# Fv designs against PqqD

The starting design was an antibody Fv modelled against coenzyme PQQ synthesis protein D (PqqD) from Microbacteriaceae. All structures and binding effects described here were computed, and none was measured.

Target sequence: MRVADGVGIEVDGDVVYAAPLPDGPIMVLQGVAALIWTVSAGLERGDVAGVVAERTGADVASIRADIDAFLREMLERGLLVED

Starting design: VH: QVQLQESGPGLVKPSETLSLTCTVSGGSISIRRVSWGWIRQPPGKGLEWIGSINHRRRTFYNPSLKSRVTISVDTSKNQFSLKMNSMTAADTAVYYCARLNERLSSGIIAVFYADFDYWGQGTLVTVSS VL: QSALTQPPSVSGAPGQRVAISCTGSSALIGPGTYVHWYQQLPRTAPKLLIYGNDKRASGVPDRFSGSQSGTSASLVITGLQPEDEADYFCQSQLGMKRIQVFGTGTKVTVL

Modelled complex:
């Protein structure tokens, strides 16, 4: 997983702002959403939930569906791409 | 109640610099979820956004004006200001300061948007020799 | 060049319904966008009327409503009253540079 070409990224403290350039809407990622975004870079889609579970102390089975839905949204919006 | 009031000269000569100040009362200028903006309206015409400044002093400008516009904040006076260089007759307008209220949509992924919820009364600036 | 286009004028008799359209590119009005509406009475500053496509600002009567669909937004005034005679502007935001774009404006005349 990597940030799609033509996506602008800004970070302000713990908040990530992402938008398709030049004119796409600004999406805002905070808290766990910002963590999932940060972890996704350089991972296969299927591996993201395991890494988030390790970092948060969560049980992977209890969070996998939410992680997968979030990543699906990012891919559908064109913010992330699979290699 | 937040109130905004523009102050500055009503007459500017061609090629000179316009300097306007907006005084904010009834609330702090340093609020995290707001930005402060300038909008102008030529007589009998529509609204044109000039630029905005956020709580971290990052500025955003109308690309058509960016080369000659500077917006700044003075937190000690609870004010923000507009400077516009190289004024011409085409810059004759009512100039408004306004508060830009920053919002996040609901949902899995929030979307940032902003509306102008408080406006000053406006000040007419005429550019004339 | 990104623009929000409105009809120059609309009119109605007291008690009637008028609608004001606001159209633009999908970057200005489309998925993930939010349109705001302002009322400007004669010789006064604009006043926020509708924000976030469909939410009324404080003190705005429920005869004013907003909506957004496709690449178009609409402000509807039902039960038109003489005091509704004003200019109306839509506004949206464009991109990471946070460019604020106002519509061309619509004059509402009460007959």
């Amino acid at each position: 997983m990597r940030v799609a070409d033509g996506v602008g990224i800004e970070v302000d403290g713990d908040v990530v702002y992402a938008a398709p350039l030049p004119d796409g809407p600004i999406m805002v990622l905070q808290g766990v959403a910002a963590l999932i975004w940060t972890v996704s870079a350089g991972l296969e889609r299927g591996d993201v939930a395991g890494v988030v579970a390790e970092r948060t102390g969560a049980d992977v089975a209890s969070i996998r569906a939410d992680i997968d839905a979030f990543l699906r949204e990012m891919l559908e919006r064109g913010l992330l791409v699979e290699d | 109640q937040v109130q905004l009031q523009e102050s500055g000269p009503g007459l500017v000569k061609p090629s000179e610099t316009l300097s306007l100040t907006c005084t904010v009362s009834g609330g702090s200028i340093s609020i995290r979820r707001v930005s402060w903006g300038w909008i102008r309206q030529p007589p009998g015409k529509g609204l044109e956004w000039i630029g905005s400044i956020n709580h971290r002093r990052r500025t955003f400008y109308n690309p058509s004006l960016k080369s000659r516009v500077t917006i700044s904040v003075d937190t000690s006076k609870n004010q923000f200001s507009l400077k516009m260089n190289s004024m011409t007759a085409a810059d004759t307008a009512v100039y408004y300061c306004a508060r830009l209220n920053e919002r996040l949509s609901s949902g899995i992924i929030a979307v940032f948007y902003a509306d102008f919820d408080y406006w000053g009364q406006g000040t007419l600036v005429t550019v004339s020799s | 060049q990104s623009a929000l286009t409105q009809p120059p004028s609309v009119s109605g008799a007291p008690g009637q319904r008028v609608a004001i359209s606001c159209t633009g590119s999908s970057a200005l009005i489309g998925p993930g966008t939010y349109v705001h509406w302002y009322q400007q009475l004669p010789r006064t500053a604009p006043k926020l009327l509708i924000y976030g496509n469909d939410k009324r600002a404080s003190g705005v009567p429920d005869r004013f409503s907003g909506s957004q669909s496709g690449t178009s937004a609409s402000l509807v005034i039902t039960g038109l009253q003489p005091e509704d005679e004003a200019d109306y502007f839509c506004q949206s935001q464009l991109g990471m540079k946070r460019i604020q774009v106002f519509g061309t404006g619509t004059k509402v005349t009460v007959l």

Numbering runs sequentially along each chain, not by an antibody scheme. CDR-H3 lay along a stretch of the target, with VH A110 and F112 making backbone hydrogen bonds to target V28 and I26. VH I108 and I109 reached the target's helical face around F70 and M74. In CDR-H2, VH R56 and R58 formed salt bridges with target D12 and E10. CDR-L3 met the target's D23 loop and extended toward E10, A19 and I26.

Each design was compared with the parent, meaning the best design up to that point.

## CDR-H3 and the flanking loops

Design 1 combined VH R58->N, VH A110->M and VL G32->P, and was a poorer predicted binder. The model could not place it with confidence. Asparagine lacks the charge that paired VH R58 with target E10, a plausible cost, but the mutations at VH 110, opposite target V28, and VL 32, near target P25, may also have contributed.

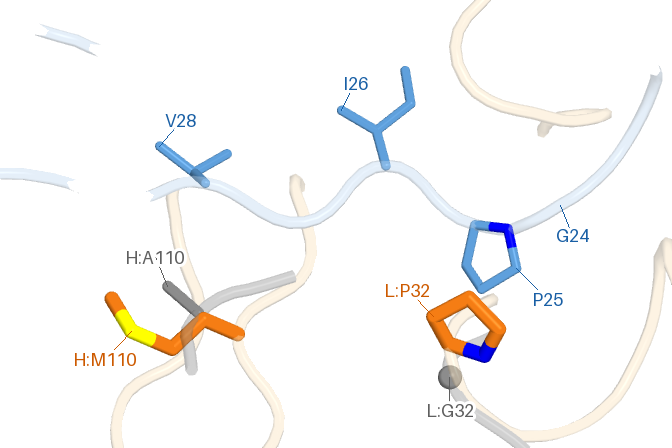
VH A110->M and VL G32->P laid onto the parent's pose, with old side chains in gray, new ones in orange, and target G24, P25, I26 and V28 in blue. Here and below, any dashes link polar atoms that lie close in one sampled model; the text goes by what most predictions agree on, which may be fewer bonds.

Design 2, VH V111->A, ranked lower. The valine had only grazed target P25, I26 and R77, yet shortening it left no reliable binding pose. Because branched valine favors an extended backbone, it may have helped align the hydrogen-bonding residues on either side.

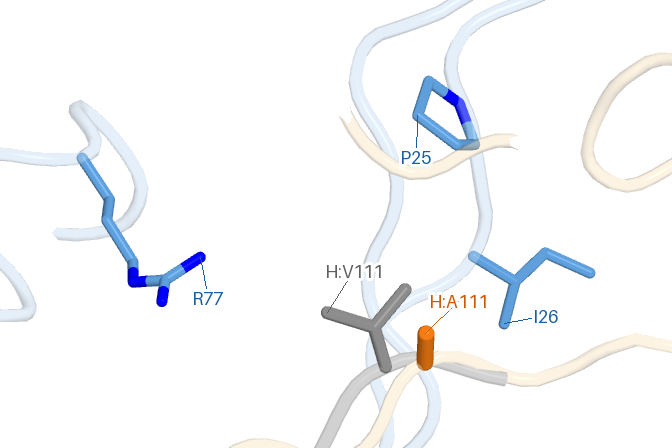
VH V111->A with target P25, I26 and R77.

With VH R33->Q, design 3 was less likely to bind, by the model. This CDR-H1 arginine had no persistent contact with the target, so the contacts do not explain why the pose became uncertain.

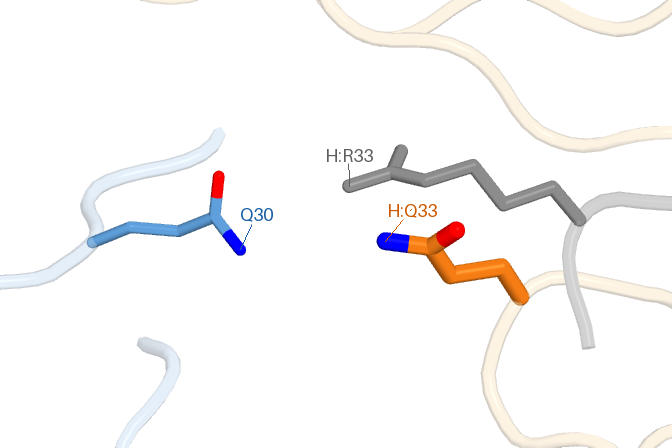
VH R33->Q with target Q30.

Design 4 carried VH A110->P, VL G32->M and VL L94->V. It ranked higher and became the parent. VH P110 kept the backbone hydrogen bond to target V28, and its ring may have stiffened the loop. VL M32 rested against target P25 and R77, where glycine had only brushed P25, while VL V94 still lay against target D23. The added burial and stiffness could both have helped, but no mutation was tested separately.

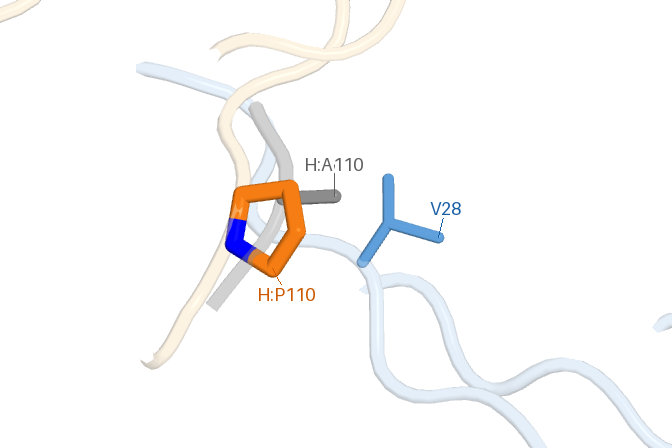
VH A110->P with target V28.

## CDR-L3 beside target I26

VL R98->F made design 5 a poorer predicted binder. Arginine had lain against target I26, whereas phenylalanine made only glancing contact. A rigid ring probably followed this surface less well than a long, flexible side chain, and it also removed a positive charge facing an acidic target.

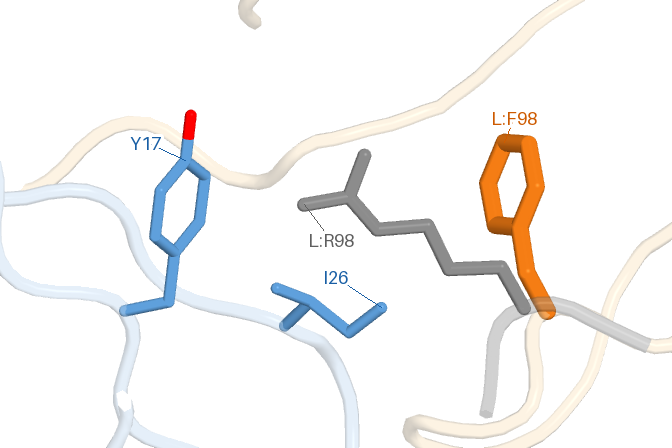
VL R98->F with target Y17 and I26.

Design 6, VL G95->D, ranked far lower and had no dependable pose. The glycine had skimmed target P22, D23, G24 and I26. Any side chain might crowd this close approach or strain the CDR-L3 turn, and aspartate would additionally bring negative charge near target D23.

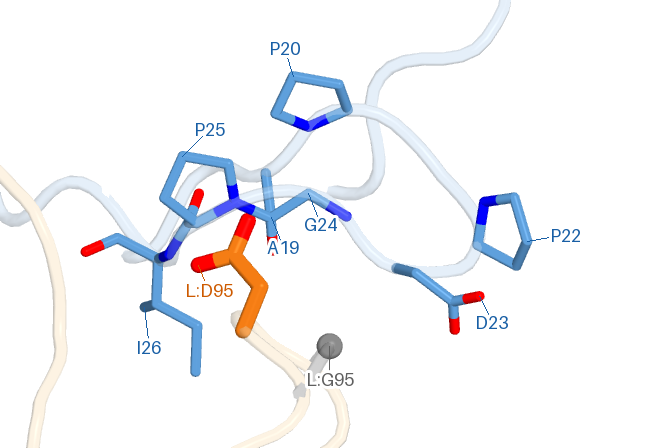
VL G95->D laid onto the parent's pose, with target P22, D23, G24 and I26.

## VH 110 opposite target V28

Design 7 brought together VH R58->N, VH P110->Y and VL Q93->M, and was predicted to bind more weakly. VH Y110 retained the backbone bond to target V28 and added contact with Q30. VL M93, like the glutamine, hardly met target I26. VH N58 lost the salt bridge to target E10, the clearest loss, although giving up the proline may also have mattered.

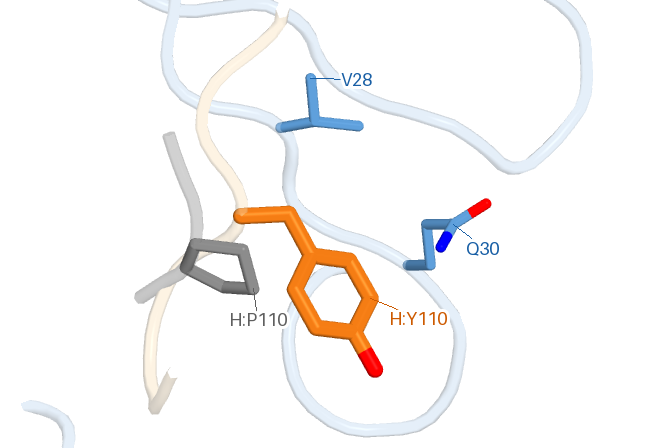
VH P110->Y with target V28 and Q30.

Design 8, VH P110->F alone, was much less likely to bind, by the model. The parent's backbone pairing with target V28 gave way to an uncertain pose. Losing proline's constraint may have contributed. Bulk alone is an incomplete explanation, since the similar tyrosine had been accommodated in design 7.

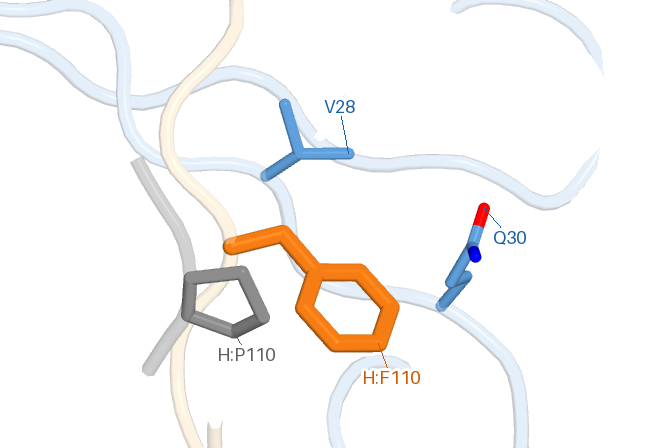
VH P110->F with target V28 and Q30.

## The CDR-L3 turn

With VL G95->M, design 9 ranked far worse. The model found no convincing arrangement to replace glycine's close approach to target P22, D23 and G24. As neutral methionine fared like aspartate, limited room or a need for glycine's backbone freedom seemed a better explanation than charge.

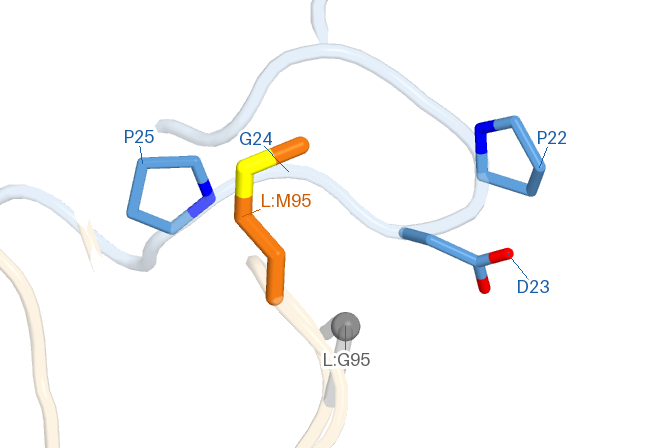
VL G95->M laid onto the parent's pose, with target P22, D23, G24 and P25.

VL M96->R gave design 10, a much poorer predicted binder that could not be placed reliably. Methionine had nestled among target I9, E10, Y17, A19 and I26. Despite the nearby glutamate, this patch is largely nonpolar, and burying a charged group there was probably costly.

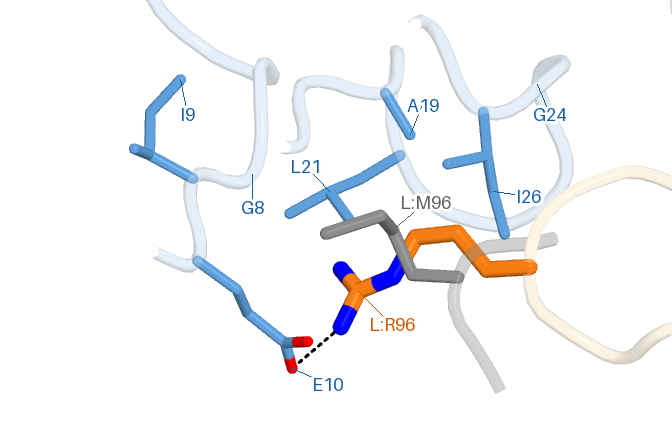
VL M96->R with target I9, E10, A19 and I26.

## The CDR-H3 strand and its neighbors

Design 11 combined VH P110->I, VH F112->R and VL V94->I, and was predicted to bind much more weakly. Its pose was unresolved. The parent used these positions for backbone bonds to target V28 and I26 and for contact with D23. Putting a charge against nonpolar target I26 was one possible cause, and losing the proline another.

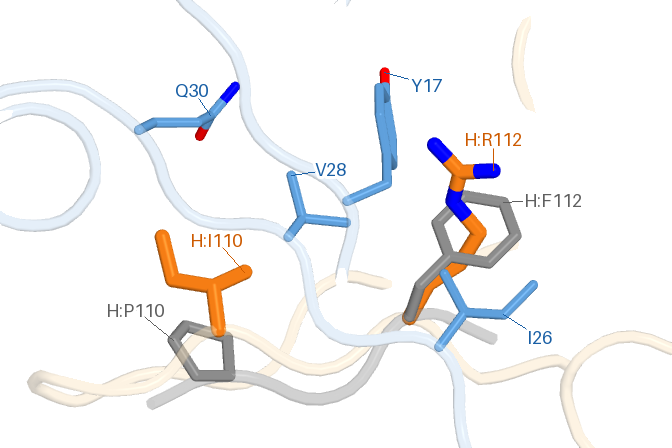
VH P110->I and F112->R with target Y17, I26, V28 and Q30.

Design 12, VH V111->W, ranked far lower, with no trustworthy pose. Valine had lightly touched target P25, I26, M27 and R77, and tryptophan was probably too large for that space. Together with the alanine result, this suggested a preference for a compact, branched residue.

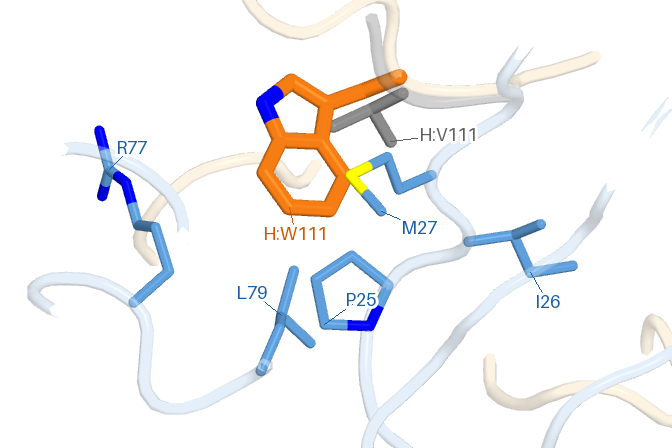
VH V111->W with target P25, I26, M27 and R77.

VL M32->Y, G95->W and M96->N together made design 13 much less likely to bind, by the model, and left its placement uncertain. They altered the contact with target P25 and R77, added bulk beside the target's D23 loop, and put a short polar group at the patch around target A19. The glycine replacement alone might have sufficed, given designs 6 and 9.

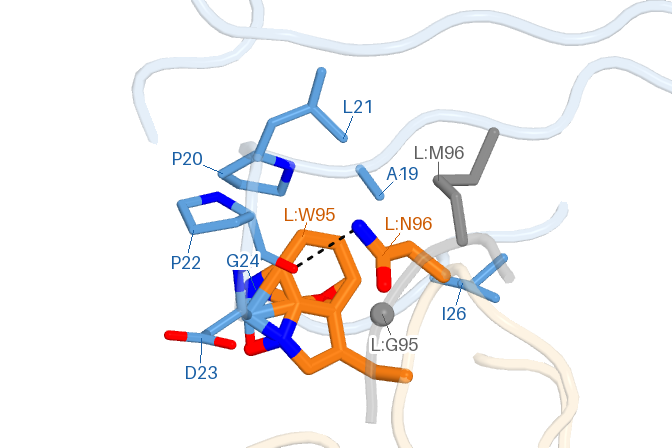
VL G95->W and M96->N with target A19, P22, D23, G24 and I26.

Design 14, with VH L104->W, P110->T and V111->A, was a much poorer predicted binder without a settled pose. VH L104 and P110 had both met target V28, through side chain and backbone respectively. Alanine at VH 111 had already been unfavorable alone, and the effects of the bulkier tryptophan and the lost proline could not be separated.

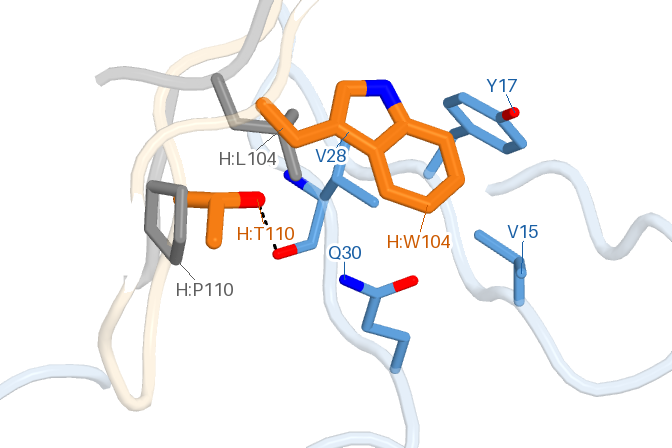
VH L104->W and P110->T with target V15, Y17, V28 and Q30.

## From the helical face to the strand edge

Design 15, VH I108->L, was predicted to bind more tightly and became the parent. Isoleucine had leaned on target F70, while leucine reached both A69 and F70. Moving the branch one carbon farther from the backbone apparently let a side chain of equal size cover more of the helix.

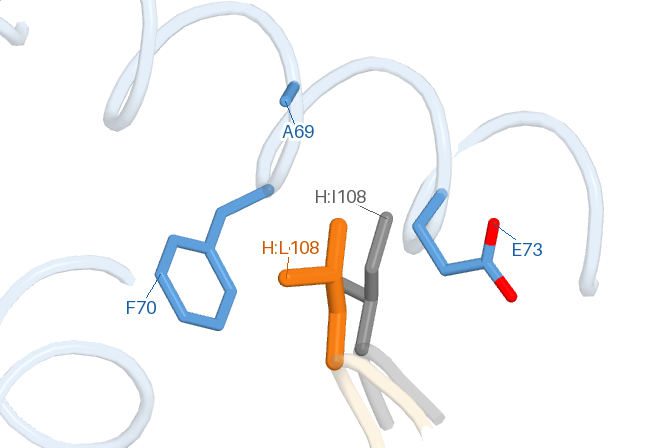
VH I108->L with target A69, F70 and E73.

Design 16 carried VH L104->I, I109->T and V111->A, and ranked far worse. No clear pose emerged. In the parent, VH I109 sat among target M27, L29, E73 and M74 and made a backbone hydrogen bond to R77. Smaller, polar threonine would probably fill that site poorly, but the design also included the unfavorable alanine and reshaped the contact of VH 104 with target V28.

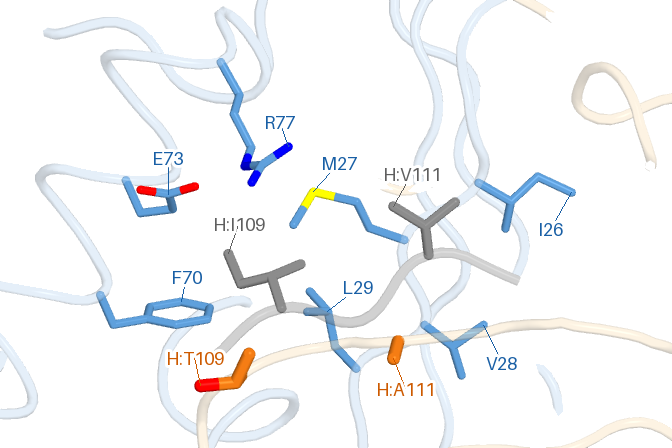
VH I109->T and V111->A with target M27, L29, E73 and R77.

With VH F112->L, design 17 was a better predicted binder and took over as parent. Leucine kept both the backbone bond and the side-chain contact with target I26, so an aromatic ring was not required. Elsewhere, VL R98 gained a salt bridge with target E10. The smaller leucine may have allowed that arginine to settle differently.

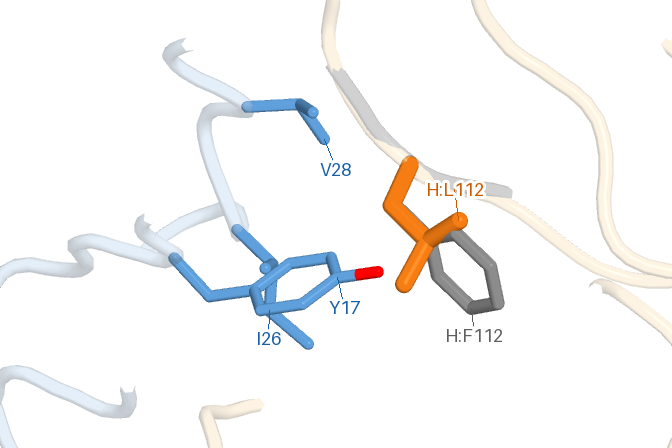
VH F112->L with target Y17, I26 and V28.

Design 18 combined VH R32->Y, VH I109->R and VL G95->R, and was predicted to bind much more weakly. The model could not position it confidently. VH R32 had made only slight contact with target D14 and V15. The other mutations seemed likelier causes, as one put charge into the site lined by target M27, L29 and M74, and the other replaced the sensitive CDR-L3 glycine.

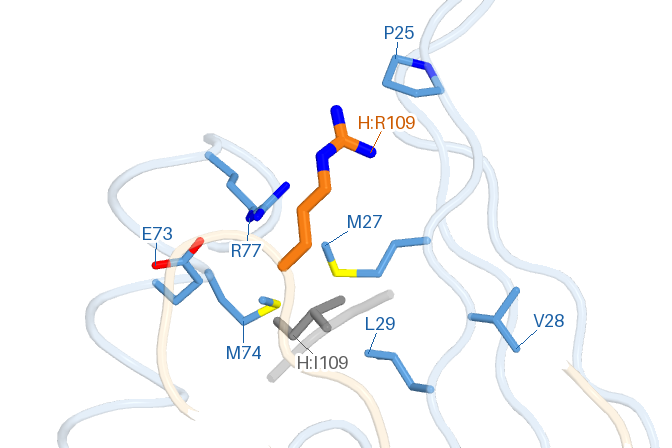
VH I109->R with target M27, L29, E73, M74 and R77.

## The whole interface

Design 17 was the best overall, ranking far higher than the start with a confidently predicted interface. It carried VH I108->L, A110->P and F112->L, plus VL G32->M and L94->V.

Final design: VH: QVQLQESGPGLVKPSETLSLTCTVSGGSISIRRVSWGWIRQPPGKGLEWIGSINHRRRTFYNPSLKSRVTISVDTSKNQFSLKMNSMTAADTAVYYCARLNERLSSGLIPVLYADFDYWGQGTLVTVSS VL: QSALTQPPSVSGAPGQRVAISCTGSSALIGPMTYVHWYQQLPRTAPKLLIYGNDKRASGVPDRFSGSQSGTSASLVITGLQPEDEADYFCQSQVGMKRIQVFGTGTKVTVL

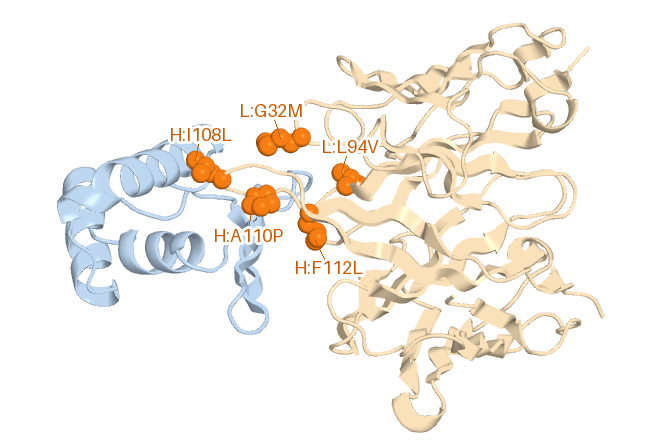
The final complex, with the target in pale blue, the binder in pale orange and side chains that differ from the start as orange spheres.

The predictions favored a CDR-H3 that paired its backbone with target I26 and V28, using proline at VH 110, valine at 111 and leucine at 112. Aliphatic side chains covered the surrounding surface: VH L104 on target V28, VH L108 on A69 and F70, and VH I109 among M27, L29 and M74.

On the light chain, the favored arrangement had glycine at VL 95 and a flexible, nonpolar methionine at VL 96 against the target's strands. VL M32 and V94 met target P25 and D23, though their individual value was untested. Arginines suited the target's acidic residues, with VH R56 at D12 and both VH R58 and VL R98 at E10.

The predictions argued against side chains at VL 95, charge at VL 96, aromatic rings at VH 110 or VL 98, and shrinking or greatly enlarging VH 111. They also favored keeping VH R33, despite its lack of steady contact. Polar or charged residues at VH 109 and 112 looked unpromising, but were tried only alongside other mutations.